# Side-chain substitutions in an antibody Fv against a nucleoside 2-deoxyribosyltransferase

A surface that mixes carboxylates, aromatic rings and exposed loop backbone poses a chemical problem: a binder must cover the nonpolar parts while replacing the water it strips from the polar ones. The site examined here, on nucleoside 2-deoxyribosyltransferase from Candidatus Dojkabacteria, was of this kind. All structures and binding outcomes below came from computational prediction, and none was measured.

Target sequence (possibly one domain of the protein): MKIYFAHSTAFDYQEEYYNPIHSASWSKDFELVFPHEHNAGLYDSQGEMRSFDLVVAEVSYPSTGLGIELGWANSIGIPILCIYKKRH

Starting Fv: VH: QVQLQQSGAELVKPGASVKLSCKASGYTFTDYLMYWVKQRPGQGLEWIGEINPQDGKTNFNEKFKSKATLTVDKSSSTAYMQLSSLTSEDSAVYYCTRIIDRDYWGQGTLVTVSA VL: DIQMTQSPASLSVSVGETVTITCRASENIIKSLAWYQQKQGKSPQLLVYAASNLADGVPSRFSGSGSGTQYSLKINSLQSEDFGSYYCQHYYRKPRTFGGGTKLEIK

Backbone model:
């Protein structure tokens, strides 16, 4: 199962999003894709969207780029799980 | 394209306050955190703190918590740092920066505290 | 706070040589590390993020490596424009601390 972790850049996604996921025991059971951890040039989420089985989206901090990615996932029929903070 | 334009050099007296500005252009101001960094002459870099332009939330290095106040004006895409109760230890170049992913730095603002 | 110990503090080297600068973090920062170059009188510029990813426009003679608490920046075949100061910084959690810097001087 290949999971893409979508988010805006309008928050500290390393400390608040990536770090907790990497520390979770369940994270070892899946192939995790974090857009800003790649060491090979620009990550092309549009070109890779069909390869994901699930998109998990942190939606507390809106952006146009996040909205576009979720639009792509929805148009292809990839399941989207939205998560957010109770307050920020 | 992306530009962080900082305010000009300041010469100030001990005990005074100064407010530095950082005007962002070439990107959506509310999409990125803004960070502030101190560099004393001939010395290294110190992270002062950050502000989220979307909600004004701040986080500080404990060393600077009582020294610096961070604010933003979304309508002008400008971040501000006020330094209070100035001493000679505050004489430095201060940078604003957008550190996440494709960091861009302002040109720096020299603050000189002199009697 | 996570402490960053950078070494060496200075190097005197010639054009064409290979240089390695190291940073040690006081705890595991899981490759949440950036390298910056600062030339005299200029603001810092990003070279490397996520320990090993080159920022846009950075020449391939620069490379970052490391994991856990040990990280390195390598400059192959040094060029005259590479002289200046170099800093590592972690961004694993707040506060985001810098290494003490390395001044790279022409021999």
């Amino acid at each position: 199962m290949k999971i893409y972790f979508a988010h805006s850049t309008a928050f500290d996604y390393q400390e608040e999003y990536y770090n907790p996921i990497h520390s979770a025991s369940w994270s070892k059971d899946f192939e995790l894709v974090f857009p800003h951890e790649h060491n090979a040039g620009l990550y092309d989420s549009q070109g890779e969207m069909r390869s994901f089985d699930l998109v998990v989206a942190e939606v507390s901090y809106p952006s146009t780029g996040l909205g576009i990615e979720l639009g792509w996932a929805n148009s292809i029929g990839i399941p989207i799980l939205c998560i957010y903070k109770k307050r920020h | 394209q992306v530009q962080l334009q900082q305010s000009g050099a300041e010469l100030v007296k001990p005990g005074a306050s100064v407010k530095l500005s950082c005007k962002a252009s070439g990107y959506t101001f509310t999409d990125y955190l803004m960070y502030w960094v101190k560099q004393r002459p001939g010395q290294g870099l110190e992270w002062i703190g950050e502000i989220n332009p979307q909600d004004g939330k701040t986080n500080f290095n404990e060393k600077f918590k009582s020294k610096a106040t961070l604010t933003v004006d979304k309508s002008s895409s400008t971040a501000y740092m006020q330094l209070s109760s100035l001493t000679s230890e505050d004489s430095a170049v201060y940078y604003c920066t957008r550190i996440i992913d494709r960091d861009y730095w302002g040109q720096g603002t020299l603050v000189t505290v002199s009697a | 706070d996570i402490q960053m110990t950078q070494s060496p503090a200075s190097l005197s080297v010639s054009v064409g040589e290979t240089v390695t600068i190291t940073c040690r973090a006081s705890e595991n920062i899981i490759k949440s590390l950036a390298w910056y170059q600062q030339k005299q009188g200029k603001s810092p510029q990003l070279l490397v993020y996520a320990a090993s990813n080159l920022a846009d426009g950075v020449p391939s003679r620069f490379s970052g490596s490391g994991s856990g608490t040990q990280y390195s920046l390598k400059i192959n075949s040094l060029q005259s424009e590479d002289f200046g100061s170099y800093y590592c910084q972690h961004y694993y959690r707040k506060p985001r601390t810098f290494g003490g810097g390395t001044k790279l001087e022409i021999k």

The prefixes H: and L: mark the binder's heavy and light chains, and unprefixed residues belong to the target. Numbering runs sequentially along each chain rather than by an antibody scheme. Each candidate was built on, and compared with, the current lead, initially the starting Fv.

## Candidate 1: H:L33→E

When H:L33→E was modeled, the complex was greatly destabilized. This CDR-H1 leucine had rested against F11 and D12, whereas the mutant could not be placed reliably. A carboxylate was probably ill suited to lie beside a phenyl ring and another acid. Leucine was retained.

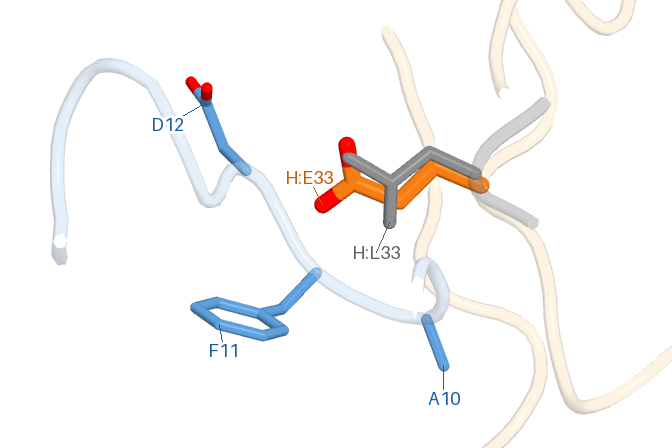
H:L33→E overlaid on the earlier pose near A10, F11 and D12, with the old side chain gray, the new one orange and target residues blue. Here and below, any dashes link polar atoms that lie close in one sampled model; the description keeps to bonds found in a majority of the models.

## Candidate 2: L:N53→R

L:N53→R within CDR-L2 had an essentially neutral influence on predicted binding. Asparagine had hydrogen-bonded to the H38 backbone and contacted N39. Arginine bonded to the P35 backbone and leaned on H38, while H:I100 lost contact with Y13. The exchanges apparently balanced, and the mutation was not kept.

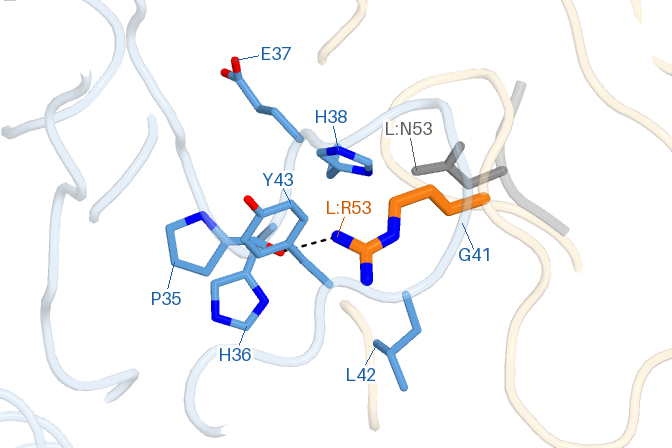
L:N53→R beside the target stretch that includes P35, H36 and H38.

## Candidate 3: H:N52→R

Computed for H:N52→R: tighter binding to the target. The CDR-H2 asparagine had hydrogen-bonded to the A10 backbone. Arginine instead lay against F11 and Y61 and hydrogen-bonded to Y61, suggesting that its length and flat guanidinium group suited this aromatic patch. This candidate became the current lead.

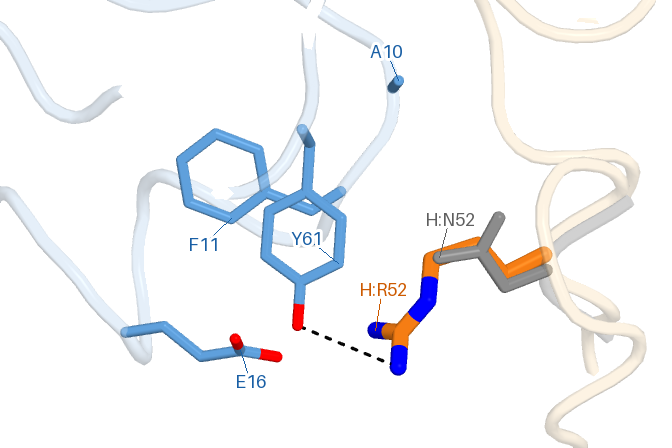
H:N52→R with target residues A10, F11, E16 and Y61.

## Candidate 4: L:Y49→H

When L:Y49→H was modeled, the complex was largely unaffected. The framework tyrosine had hydrogen-bonded to the G41 backbone, whereas histidine only grazed H36. That bond therefore seemed to contribute little. The current lead kept tyrosine.

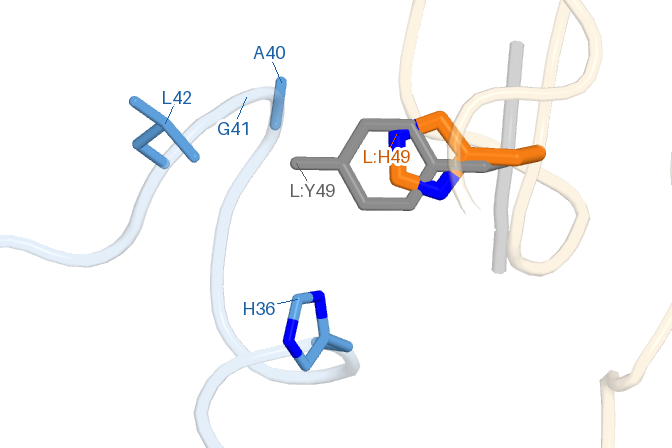
L:Y49→H near H36, A40, G41 and L42 of the target.

## Candidate 5: H:D31→E + H:R102→K

H:D31→E + H:R102→K, within CDR-H1 and CDR-H3, strongly disfavored predicted binding. The H:D31 backbone had hydrogen-bonded to T9 and A10, and H:R102 had only brushed target L42. No dependable binding mode emerged. Both mutations preserved charge, and the contacts did not explain so large a loss. The pair was discarded.

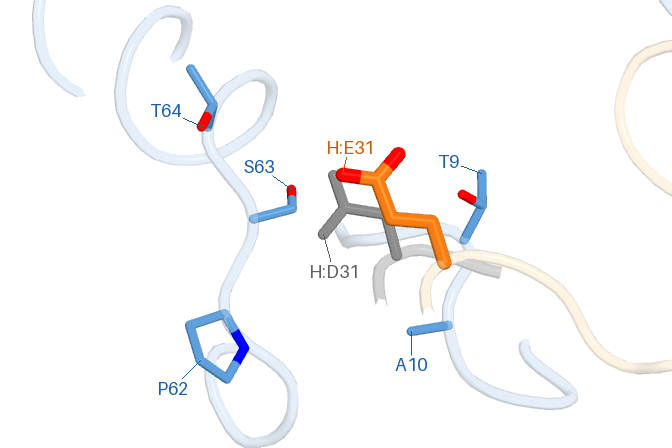
H:D31→E with target residues T9, A10, S63 and T64.

## Candidate 6: H:L33→Q + L:N53→Y + L:Y92→S

Computed for H:L33→Q + L:N53→Y + L:Y92→S: much weaker binding. H:L33 had covered A10, F11 and D12, L:N53 had bonded to the H38 and N39 backbone, and L:Y92 in CDR-L3 had met N19 through packing and its own backbone. The mutant's placement was uncertain. Lost nonpolar surface was a plausible cause, but no single mutation could be blamed, and none was kept.

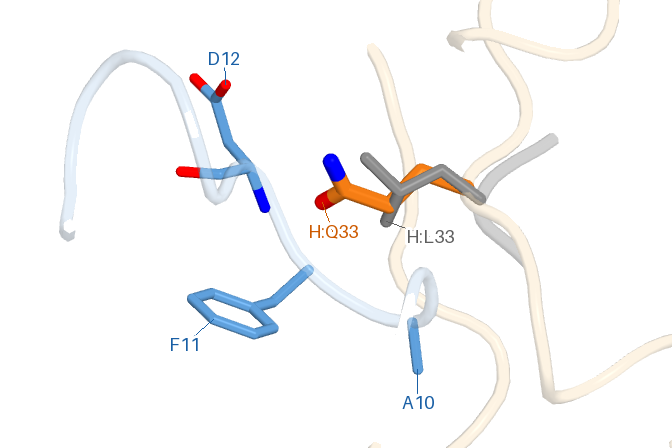
H:L33→Q beside target residues A10, F11 and D12.

## Candidate 7: H:Y32→F

Modeling H:Y32→F left the complex about as stable as before. Either ring at this CDR-H1 position sat against T9, so the hydroxyl appeared dispensable. L:N53 lost its packing against N39 at no evident cost. Tyrosine stayed.

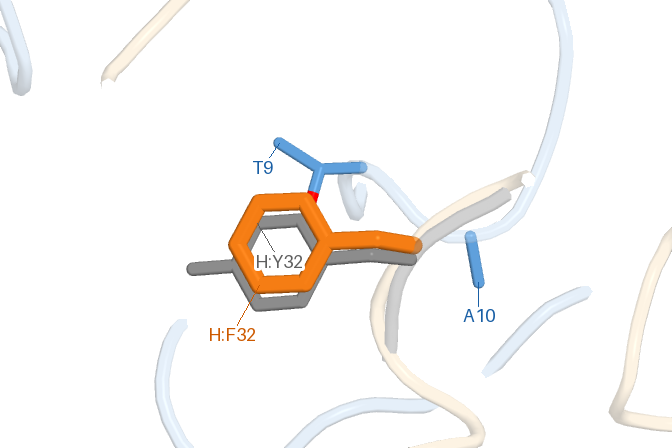
H:Y32→F next to target residues T9 and A10.

## Candidate 8: H:D101→E

H:D101→E within CDR-H3 was roughly neutral for predicted binding. In the current lead, aspartate only skimmed target H36 and L42. The longer glutamate settled against L42, but an acid touching a leucine presumably offered little. It was not adopted here.

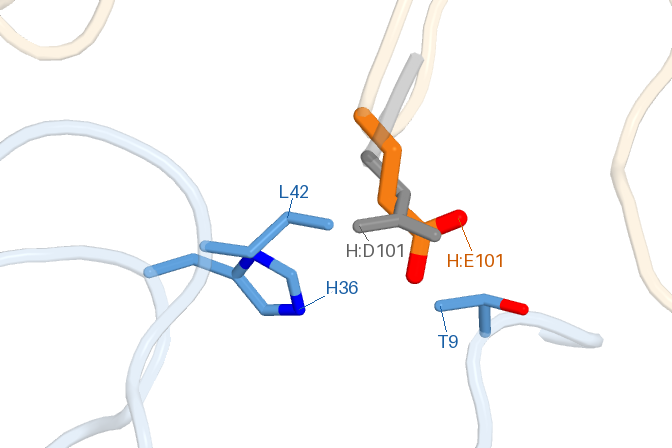
H:D101→E with target residues T9, H36 and L42.

## Candidate 9: H:D31→R + H:R52→K

Computed for H:D31→R + H:R52→K: far weaker binding. Without a trustworthy pose, the fate of the H:D31 backbone bonds to T9 and A10 and of the H:R52 contacts with F11 and Y61 was unknown. Charge reversal, loss of the guanidinium beside the rings, or both could have been responsible. The current lead stood.

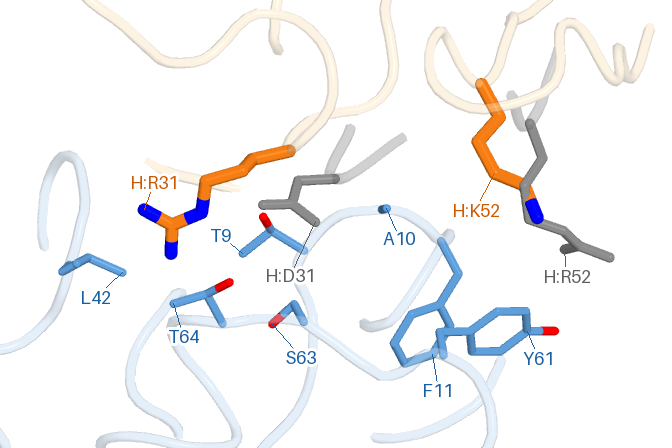
H:D31→R + H:R52→K among target residues T9, A10, F11 and Y61.

## Candidate 10: H:D31→E + H:T58→A + H:I100→D

When H:D31→E + H:T58→A + H:I100→D was modeled, the complex was stabilized. H:E31 kept the backbone bonds to T9 and A10, and its extra reach added packing against S63 and a hydrogen bond to the T64 backbone. In CDR-H3, H:D100 replaced isoleucine's packing against T9 and Y13 with a hydrogen bond to Y13. Neither residue at H:58 in CDR-H2 engaged the target steadily.

Credit could not be divided, and all three mutations entered the current lead. The tolerance of H:E31 here suggested that candidate 5 had suffered from H:R102→K or from that particular pairing.

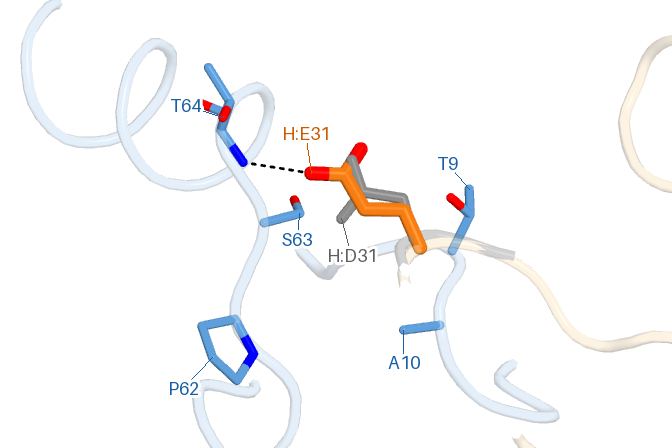
H:D31→E alongside T9, A10, P62, S63 and T64 of the target.

## Candidate 11: L:Y91→F

L:Y91→F within CDR-L3 disfavored predicted binding. Tyrosine had packed against Q14, which phenylalanine scarcely reached. Packing of L:S32 with Q14 and of H:L33 with A10 also lapsed, although L:Y49 gained contact with A40. The hydroxyl may have helped seat this polar region, and tyrosine was retained.

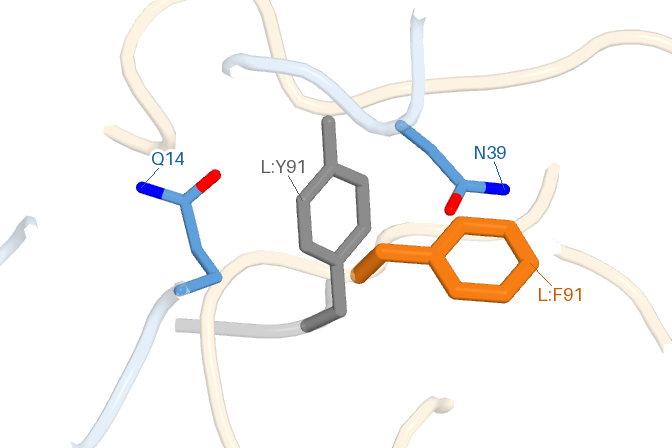
L:Y91→F with target residues Q14 and N39.

## Candidate 12: H:R52→Y + H:D100→G + L:Y92→F

Computed for H:R52→Y + H:D100→G + L:Y92→F: greatly weakened binding. The replaced residues had engaged F11 and Y61, Y13, and N19, respectively, and no credible arrangement was found for their successors. Losing arginine or loosening CDR-H3 with glycine might have mattered, but the effects were inseparable. All were dropped.

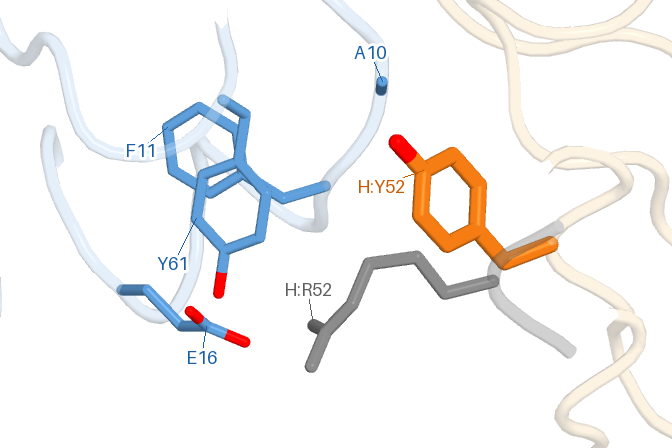
H:R52→Y near target residues A10, F11, E16 and Y61.

## Candidate 13: L:S32→T

When L:S32→T was modeled, the complex gained stability. The CDR-L1 serine had both hydrogen-bonded to and packed against Q14, and threonine kept only the packing. Its methyl group may have improved the fit, although the contacts alone did not explain the gain. The mutation joined the current lead.

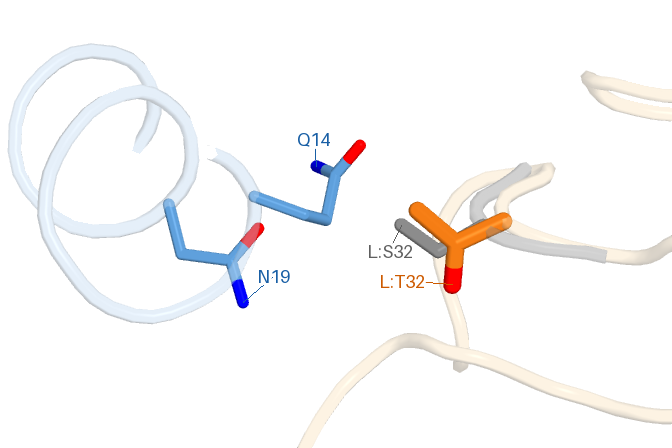
L:S32→T with target residues Q14 and N19.

## Candidate 14: H:Y32→F + L:Y91→E

H:Y32→F + L:Y91→E within the binding loops was predicted to disfavor binding. H:F32 still met T9, but L:E91 largely gave up tyrosine's contact with Q14. L:N53 lost its hold on H38 and N39, and H:L33 on A10, while L:I30 reached H22. Given candidate 7, loss of L:Y91 was the likelier cause. Neither mutation was kept.

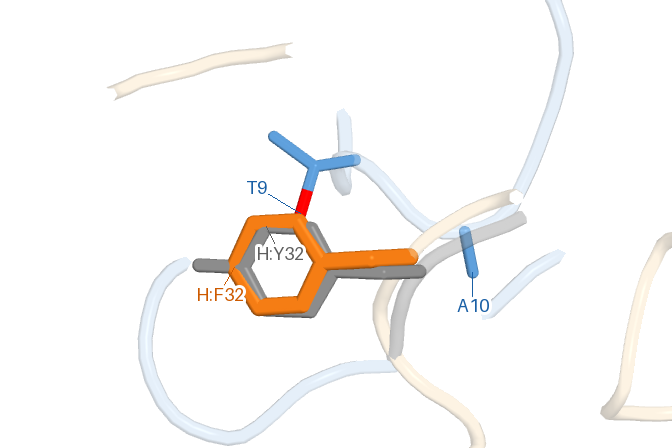
H:Y32→F beside T9 and A10 of the target.

## Candidate 15: H:Y32→F

Computed for H:Y32→F alone: essentially unaltered binding. Ring packing against T9 again persisted. Because this candidate shared its parent with candidate 14, it pointed more firmly to L:Y91→E as the source of that loss. The current lead was unchanged.

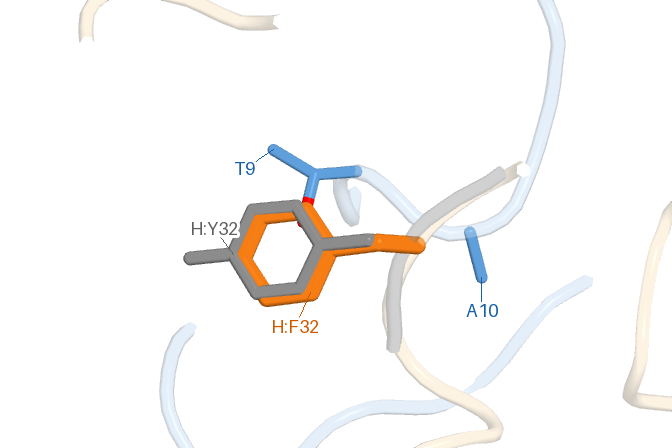
H:Y32→F with target residues T9 and A10.

## Candidate 16: H:L33→Y

When H:L33→Y was modeled, the complex was severely destabilized. Leucine had fitted against A10, F11 and D12, but tyrosine yielded no reliable structure of the complex. Together with the glutamate and glutamine candidates, this suggested a position intolerant of added polarity and perhaps of bulk. Leucine remained.

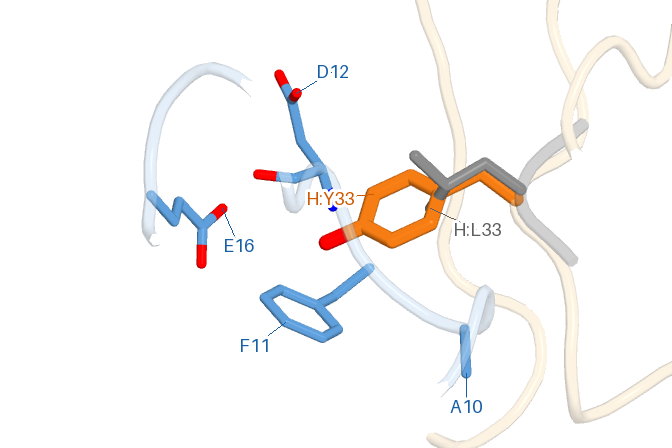
H:L33→Y overlaid on the earlier pose, with target residues A10, F11, D12 and E16.

## Candidate 17: H:D101→E + L:R96→K

H:D101→E + L:R96→K, within CDR-H3 and CDR-L3, favored predicted binding. In the current lead, H:D101 had hydrogen-bonded to and packed against H36, whereas glutamate only grazed H36 and G41. L:K96 preserved arginine's salt bridge to D12, and L:K94 gained one to E16. Packing lapsed between H:L33 and A10, L:N53 and N39, and L:Y91 and Q14.

Better charge pairing may have outweighed those losses. H:D101→E had been neutral in an earlier background, but L:R96→K was never tested alone, so the gain belonged to the pair. Both were carried forward.

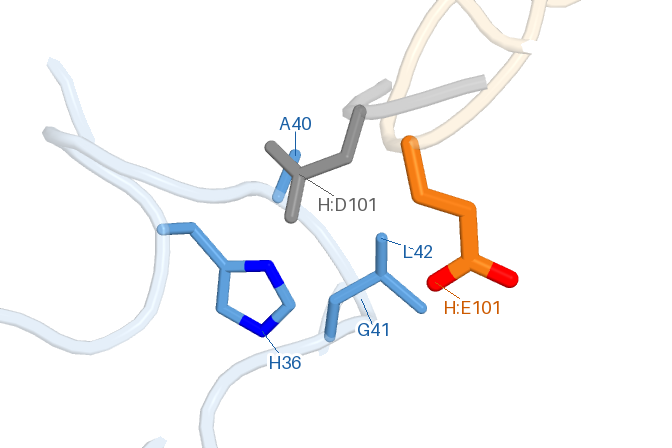
H:D101→E near target residues H36, A40, G41 and L42.

## Candidate 18: H:E50→L + H:D100→Y + H:E101→A

Computed for H:E50→L + H:D100→Y + H:E101→A: weaker binding. Leucine in CDR-H2 removed a like charge near D12 but hardly touched that residue. H:Y100 packed against T9, Y13 and H36, where aspartate had by then made only marginal contact, and H:A101 had no steady partner. Salt bridges formed from H:R52 to E16 and from L:K96 to E15, but L:K94 lost those to D12 and E16, and L:N53 lost its bond to H38. The rearrangement apparently cost more than it returned, and the candidate was rejected.

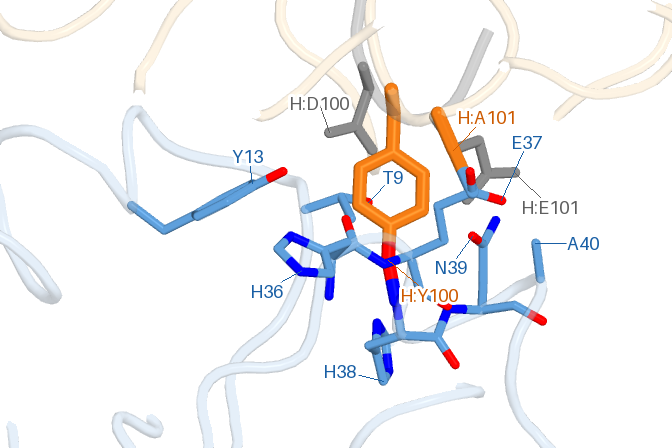
H:D100→Y + H:E101→A with target residues T9, Y13 and H36 through A40.

## The final design and the preferences of the site

Candidate 17 was the best overall, with far better predicted binding than the starting Fv and a confidently modeled interface. It carried H:D31→E + H:N52→R + H:T58→A + H:I100→D + H:D101→E + L:S32→T + L:R96→K.

Final Fv: VH: QVQLQQSGAELVKPGASVKLSCKASGYTFTEYLMYWVKQRPGQGLEWIGEIRPQDGKANFNEKFKSKATLTVDKSSSTAYMQLSSLTSEDSAVYYCTRIDERDYWGQGTLVTVSA VL: DIQMTQSPASLSVSVGETVTITCRASENIIKTLAWYQQKQGKSPQLLVYAASNLADGVPSRFSGSGSGTQYSLKINSLQSEDFGSYYCQHYYRKPKTFGGGTKLEIK

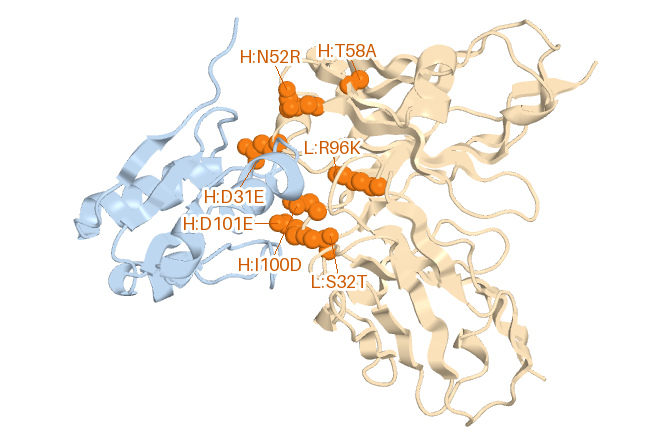
The whole final complex, with the target pale blue, the binder pale orange and side chains that differ from the start as orange spheres.

On the heavy chain, the predictions favored leucine at H:33 against F11 and D12, and arginine at H:52 across F11 and Y61, with H:Q54 nearby at Y61 and P62. H:31 bound T9 and A10 through its backbone, and glutamate there also reached S63 and T64. Either tyrosine or phenylalanine served at H:32.

On the light chain, they favored lysines at L:94 and L:96 facing the acidic patch of D12, E15 and E16, with threonine at L:32 against Q14. Tyrosine was preferred at L:91, even though its packing did not persist in the final model. L:Y92, L:R93 and L:N53 extended the interface to N19, E15 and H38, respectively.

The predictions argued against glutamate or tyrosine at H:33 and against replacing L:Y91. Less certainly, because the mutations came in groups, they cautioned against changing H:R52 or H:R102, reversing the charge at H:31, or removing the acids at H:50, H:100 and H:101 together.